Mutations at the interface between a nanobody and a RelE/ParE family toxin

Target, a type II toxin-antitoxin system RelE/ParE family toxin from a Marinimicrobia bacterium: MSRKKGDREKQIEDSKMRWLTRYTDWAVKRLRFDEFDEASANEFLLKVKAEILKRFPGREKEYFLIYHRRFARILLKRGIIIELYDSNAIN

Starting binder, a 126-residue nanobody (VHH): QVQLQESGGGLVAAGGSLRLSCAASGNIDRIYLVGWYRQAPGKERELVASITDDGDTDYADSVKGRFTISRDNAKNTVYLAMASLKPEDTAVYYCAALNRARGFRGYYTEKDYNYWGQGTQVTVSS

The site is mostly helical, with hydrophobic residues such as Leu20, Ile52, Ile66 and Tyr67 and basic ones such as Arg32, Arg69 and Arg70. In the nanobody's CDR1, Asp29 pairs with target Arg32 and Arg70, and Arg30 with target Asp25. In CDR2, Asp54 pairs with target Arg69, while CDR3 makes contact through Arg100, Ala101, Phe104 and Arg105.

All structures and binding outcomes here come from a prediction model, not from measurement. Numbering is sequential along each chain and follows no antibody scheme. Mutations are always in the binder, and each variant is made from and compared with the best design so far.

F104Y likely makes the nanobody a much looser binder. Phe104 sits among target Leu20, Ile52, Phe56, Arg59, Glu62, Tyr63 and Tyr67, whereas the tyrosine variant cannot be placed reliably. This largely hydrophobic pocket may have no room or partner for an added hydroxyl.

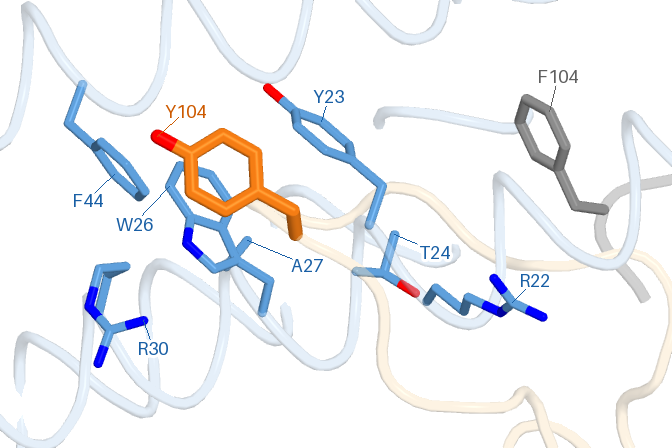
F104Y laid onto the earlier design's pose, with the old side chain gray, the new one orange, and target residues including Tyr23, Trp26 and Phe44 blue. Each close-up shows one of several predicted models, with close polar atoms joined by dashes; a bond that most other predictions lack is treated as absent in the text.

L33M with G103A is predicted to favor complex formation strongly. CDR1 position 33 has no persistent target contact with either residue, and CDR3 position 103 only grazes target Ile66 before and after. Binder Ala101 gains contact with target Leu20. Alanine may stiffen the loop, or methionine may support it, but their effects cannot be separated. Both mutations are carried forward.

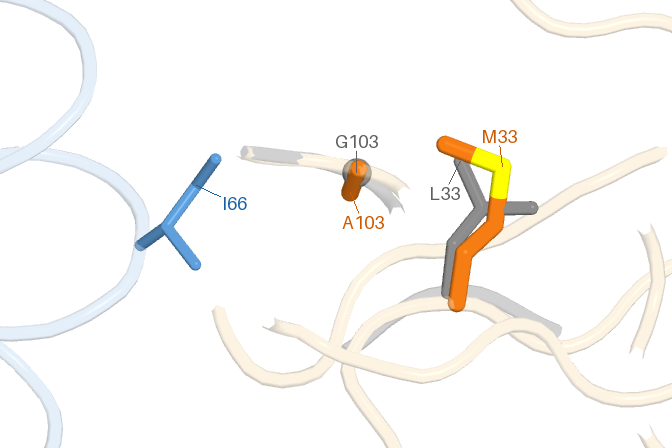
G103A and L33M, with target Ile66.

The D29T and F104Y variant is predicted to bind the target much worse, and its position becomes uncertain. Threonine lacks the charge with which Asp29, lying against target Val28, pairs with Arg32 and Arg70. F104Y is very unfavorable alone, so the cost of D29T is unknown.

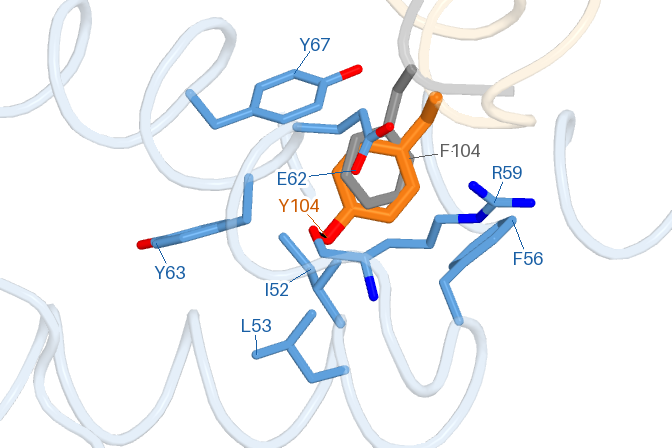
F104Y, with target Ile52, Phe56, Tyr63 and Tyr67.

Modelling D54G with A103L suggests far poorer binding, with no dependable arrangement of the complex. Glycine removes the side chain that forms salt bridges with target Arg69 and Arg73, while leucine adds bulk beside target Ile66. Either could be responsible.

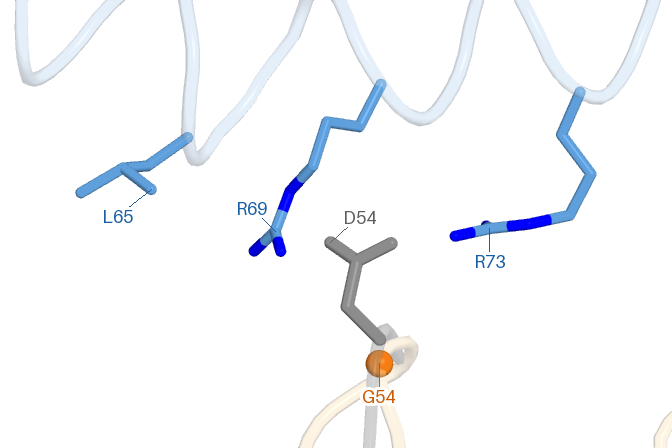
D54G, with target Leu65, Arg69 and Arg73.

For D29Q with F104G, the prediction is, in short, much worse. The model finds no convincing placement. Glycine leaves no ring to fill the Phe104 pocket, and glutamine offers no charge to target Arg32 and Arg70. Both losses plausibly contribute.

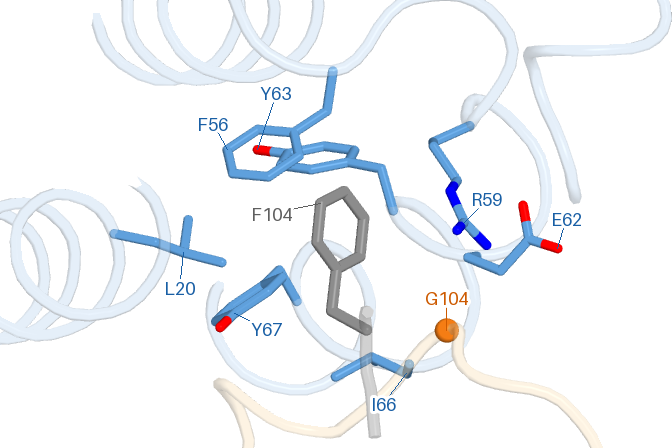
F104G laid onto the earlier design's pose, with target Leu20, Phe56, Tyr63 and Tyr67.

R105Y likely makes the binder neither tighter nor looser. Arg105 forms a salt bridge with target Glu13, lies against Met17 and hydrogen-bonds through its backbone to Arg59. Tyrosine loses both polar links but rests against target Glu13, Met17 and Phe56, and binder Arg102 also reaches Met17. The added packing may offset the loss, and the mutation is not kept.

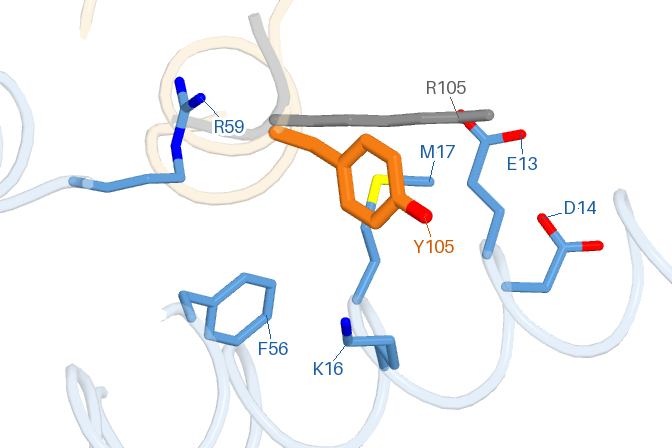
R105Y, with target Glu13, Met17, Phe56 and Arg59.

Y32V with A101Y is expected to disfavor complex formation strongly, and the variant has no well-defined position. Valine shortens the CDR1 side chain that meets target Ile66. Tyrosine may be too large where Ala101 fits against target Leu20 and hydrogen-bonds through its backbone to Tyr67. Neither mutation is tested alone.

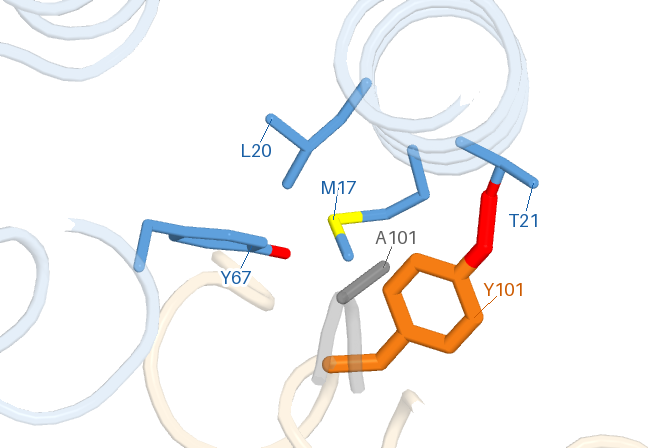
A101Y, with target Met17, Leu20, Thr21 and Tyr67.

The R100F and A103F variant is predicted to bind much worse and cannot be positioned with confidence. Arg100 lies along target Ile66, Tyr67 and Arg70 and hydrogen-bonds to the Ile66 backbone. A phenylalanine side chain cannot make that bond, and a second ring at 103 may crowd the same area.

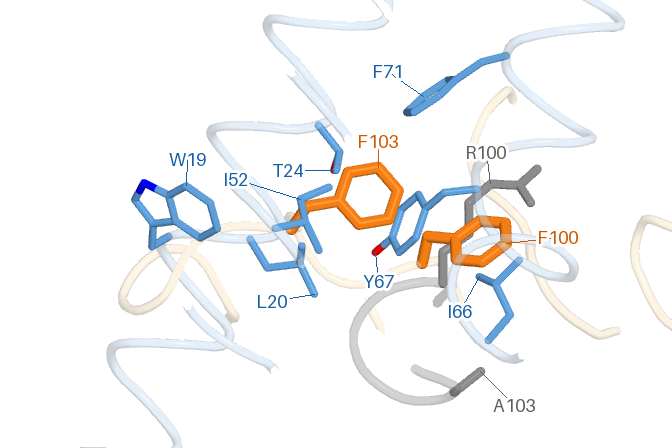
R100F and A103F laid onto the earlier design's pose, with target Leu20, Ile66, Tyr67 and Phe71.

Modelling D53S suggests poorer binding to the target. Asp53 in CDR2 forms a salt bridge with target Arg73, which serine only brushes. The lost charge pair is the visible difference, although that does not establish it as the cause.

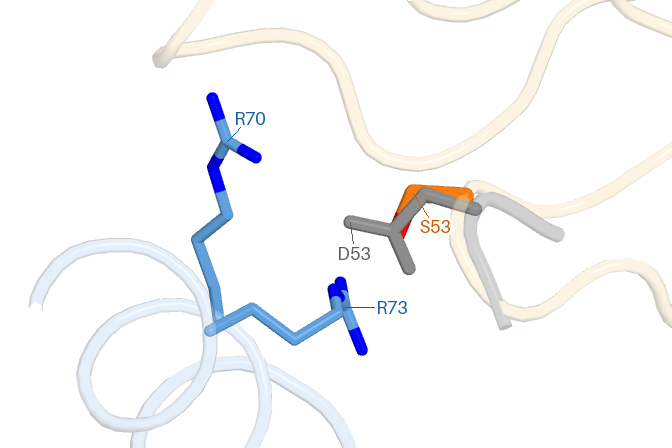
D53S, with target Arg70 and Arg73.

In a word, the prediction for Y32F with D53L is neutral. Phenylalanine keeps the contact with target Ile66, while leucine loses the Arg73 salt bridge and has no lasting partner. Binder Arg102 gains target Met17, and binder Arg105 gains target Phe56 but nears the like-charged Arg59. The salt bridge appears dispensable in this combination, which is not kept.

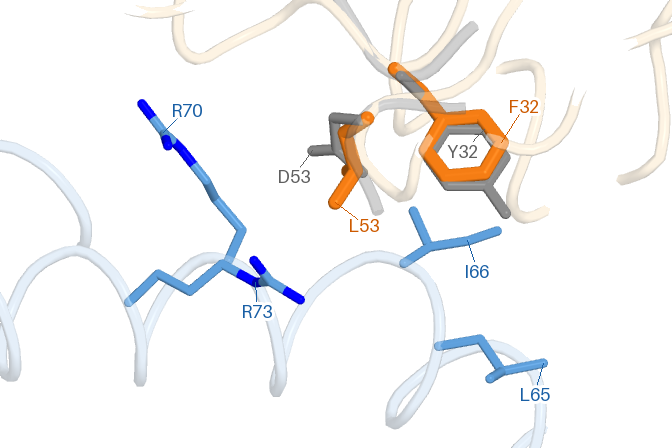
Y32F and D53L, with target Leu65, Ile66, Arg70 and Arg73.

D54W likely leaves the binder about as tight as before. Tryptophan replaces the salt bridges to target Arg69 and Arg73 with packing against both and against Leu84. Binder Asp53 also exchanges its Arg73 salt bridge for a backbone hydrogen bond. Position 54 seems not to need a charge if it maintains contact, but Asp54 stays.

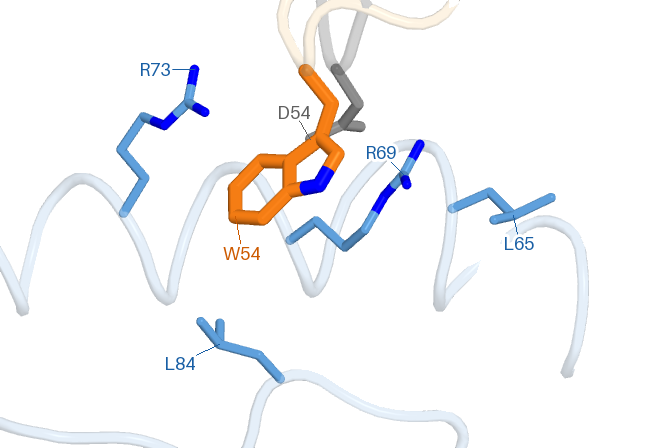
D54W, with target Arg69, Arg73 and Leu84.

R100L is predicted to disfavor complex formation strongly, leaving no reliable placement. Leucine removes a positive charge close to target Arg70 and Arg73, which might be expected to help. The arginine's long reach and its hydrogen bond to the target Ile66 backbone apparently outweigh that repulsion.

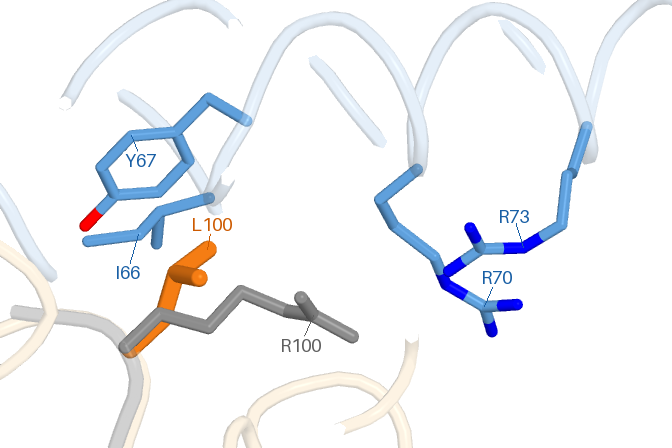
R100L laid onto the earlier design's pose, with target Ile66, Tyr67, Arg70 and Arg73.

The Y107R variant is predicted to bind the target better. Neither tyrosine nor arginine at this CDR3 position touches the target consistently, so the contacts do not explain the gain. An indirect effect on loop shape is possible. Arg107 joins Met33 and Ala103 in the best design so far.

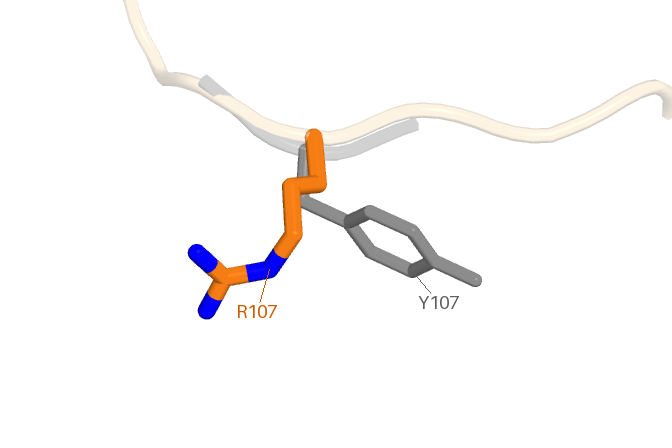
Y107R, with no target residue close enough to be drawn.

Modelling D53Q with R105H suggests poorer binding. Glutamine loses hold of target Arg73. Histidine rests against target Glu13, Met17 and Phe56 but lacks the Glu13 salt bridge and the backbone hydrogen bond to Arg59. Its contacts resemble those of the tolerated Tyr105, which hints at position 53 without isolating it.

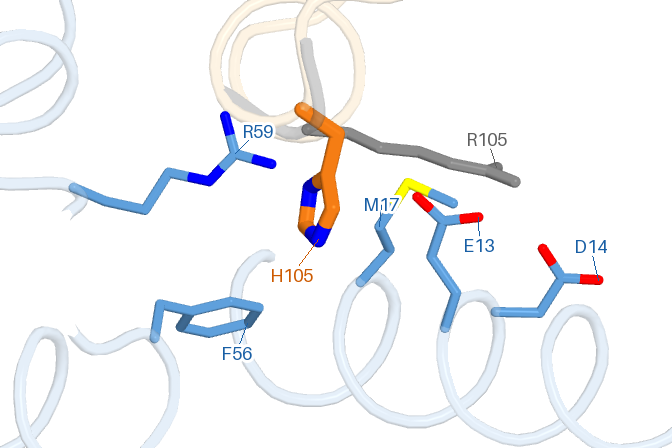
R105H, with target Glu13, Met17, Phe56 and Arg59.

For F104T, the prediction comes down to much worse, with the binder's position unresolved. Phe104 here fills its pocket, touches target Ile66 and hydrogen-bonds through its backbone to Arg59. Small, polar threonine probably leaves the pocket underfilled. Together with the tyrosine result, this suggests a need for a nonpolar ring of closely matched size.

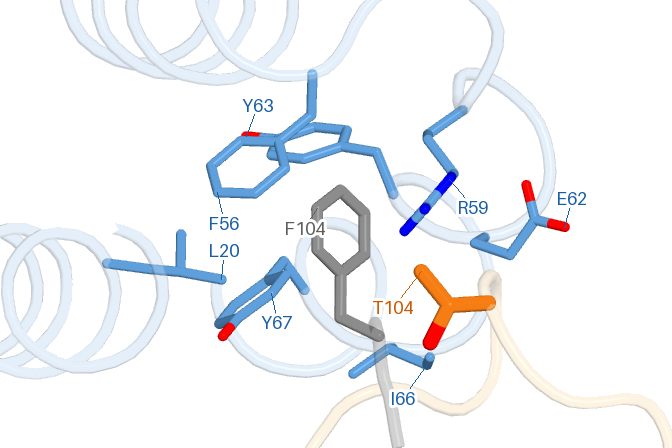
F104T laid onto the earlier design's pose, with target Leu20, Phe56, Tyr63 and Tyr67.

D53E likely makes the nanobody a much looser binder. Glutamate keeps the salt bridge to target Arg73, but binder Asp29 loses contact with target Val28, and binder Arg100 loses its hydrogen bond to the target Ile66 backbone. The extra methylene may shift the neighboring loops. Since the leucine combination is tolerated, fit appears to matter more than charge alone at 53.

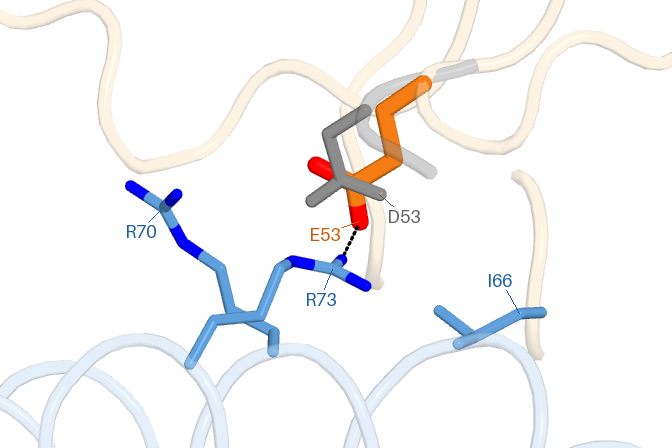
D53E, with target Ile66, Arg70 and Arg73.

D54Q is expected to leave complex formation essentially unaffected and is not kept. Glutamine gives up the salt bridges but lies against target Arg69 and Arg73 and hydrogen-bonds to Arg73, while binder Asp29 loses target Val28. As with tryptophan, other contacts seem able to substitute for the charge.

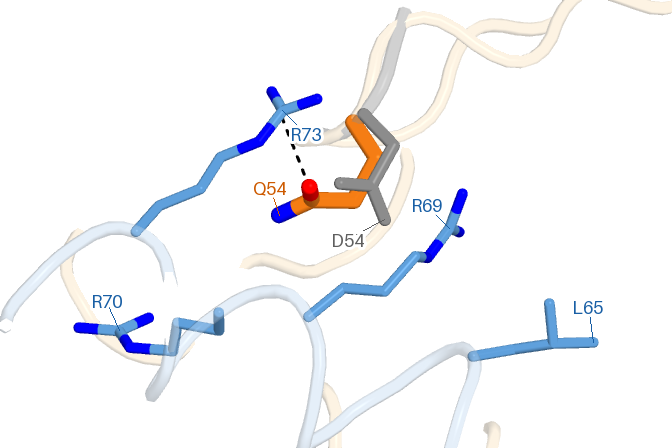
D54Q, with target Leu65, Arg69, Arg70 and Arg73.

The R100D variant is predicted to bind the target worse. Aspartate forms a salt bridge with target Arg70 and still touches Tyr67, but loses Ile66. Binder Asp29 loses target Val28 and its own Arg70 salt bridge, and binder Ala101 loses target Leu20, although binder Arg30 gains a hydrogen bond to target Thr24. Complementary charge apparently does not replace the fit of arginine.

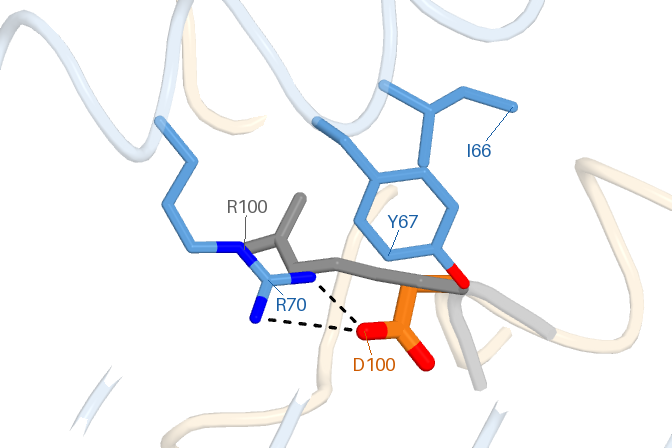
R100D, with target Ile66, Tyr67 and Arg70.

Modelling R100K with R105Q suggests poorer binding. Lysine still lies along target Ile66, Tyr67 and Arg70 but lacks the hydrogen bond to the Ile66 backbone. Glutamine keeps target Met17 and Arg59 and exchanges the Glu13 salt bridge for a hydrogen bond. Binder Asp53 loses its salt bridge to target Arg73, while binder Arg30 and Arg102 gain packing with target Asp25 and Met17, respectively. The result fits a preference for arginine at 100, though the mutations are not separated.

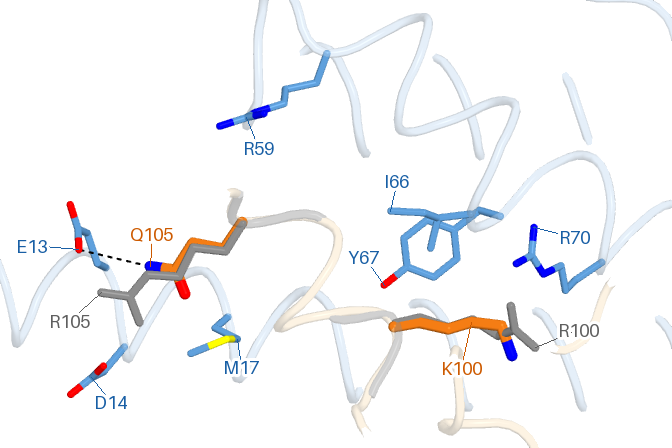
R100K and R105Q, with target Glu13, Met17, Ile66, Tyr67 and Arg70.

The best design overall carries L33M, G103A and Y107R. It is predicted to bind far better than the starting nanobody, with a confidently modelled interface.

Final design: QVQLQESGGGLVAAGGSLRLSCAASGNIDRIYMVGWYRQAPGKERELVASITDDGDTDYADSVKGRFTISRDNAKNTVYLAMASLKPEDTAVYYCAALNRARAFRGRYTEKDYNYWGQGTQVTVSS

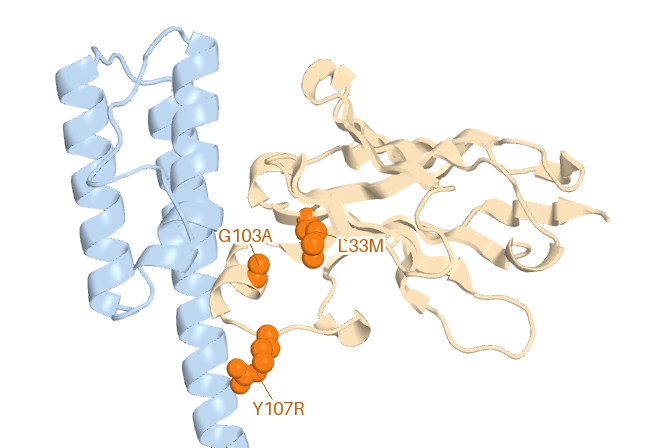
The final complex, with the target pale blue, the binder pale orange and the side chains that differ from the start as orange spheres.

For this target, the predictions favor an interface anchored by CDR3. Phenylalanine at 104 fills the pocket lined by target Leu20, Ile52, Phe56, Tyr63 and Tyr67, and arginine at 100 reaches the target Ile66 backbone despite nearby positive charge. Alanine at 101 and 103 and acidic Asp29 belong to the favored design, although their replacements are tested only in pairs. Binder Asp53, Asp54 and Asp56 face target Arg69 and Arg73, with aspartate the safest choice at 53.

The predictions allow more freedom at 54, where tryptophan or glutamine can maintain contact, and at 105, where tyrosine can replace arginine. They favor avoiding substitutions at 100 and 104, glutamate or serine at 53, and probably bulky residues at 101 and 103. The predicted gains come from Met33 with Ala103 and from Arg107, which make little or no target contact, so they favor preserving the anchors while varying the loop residues around them.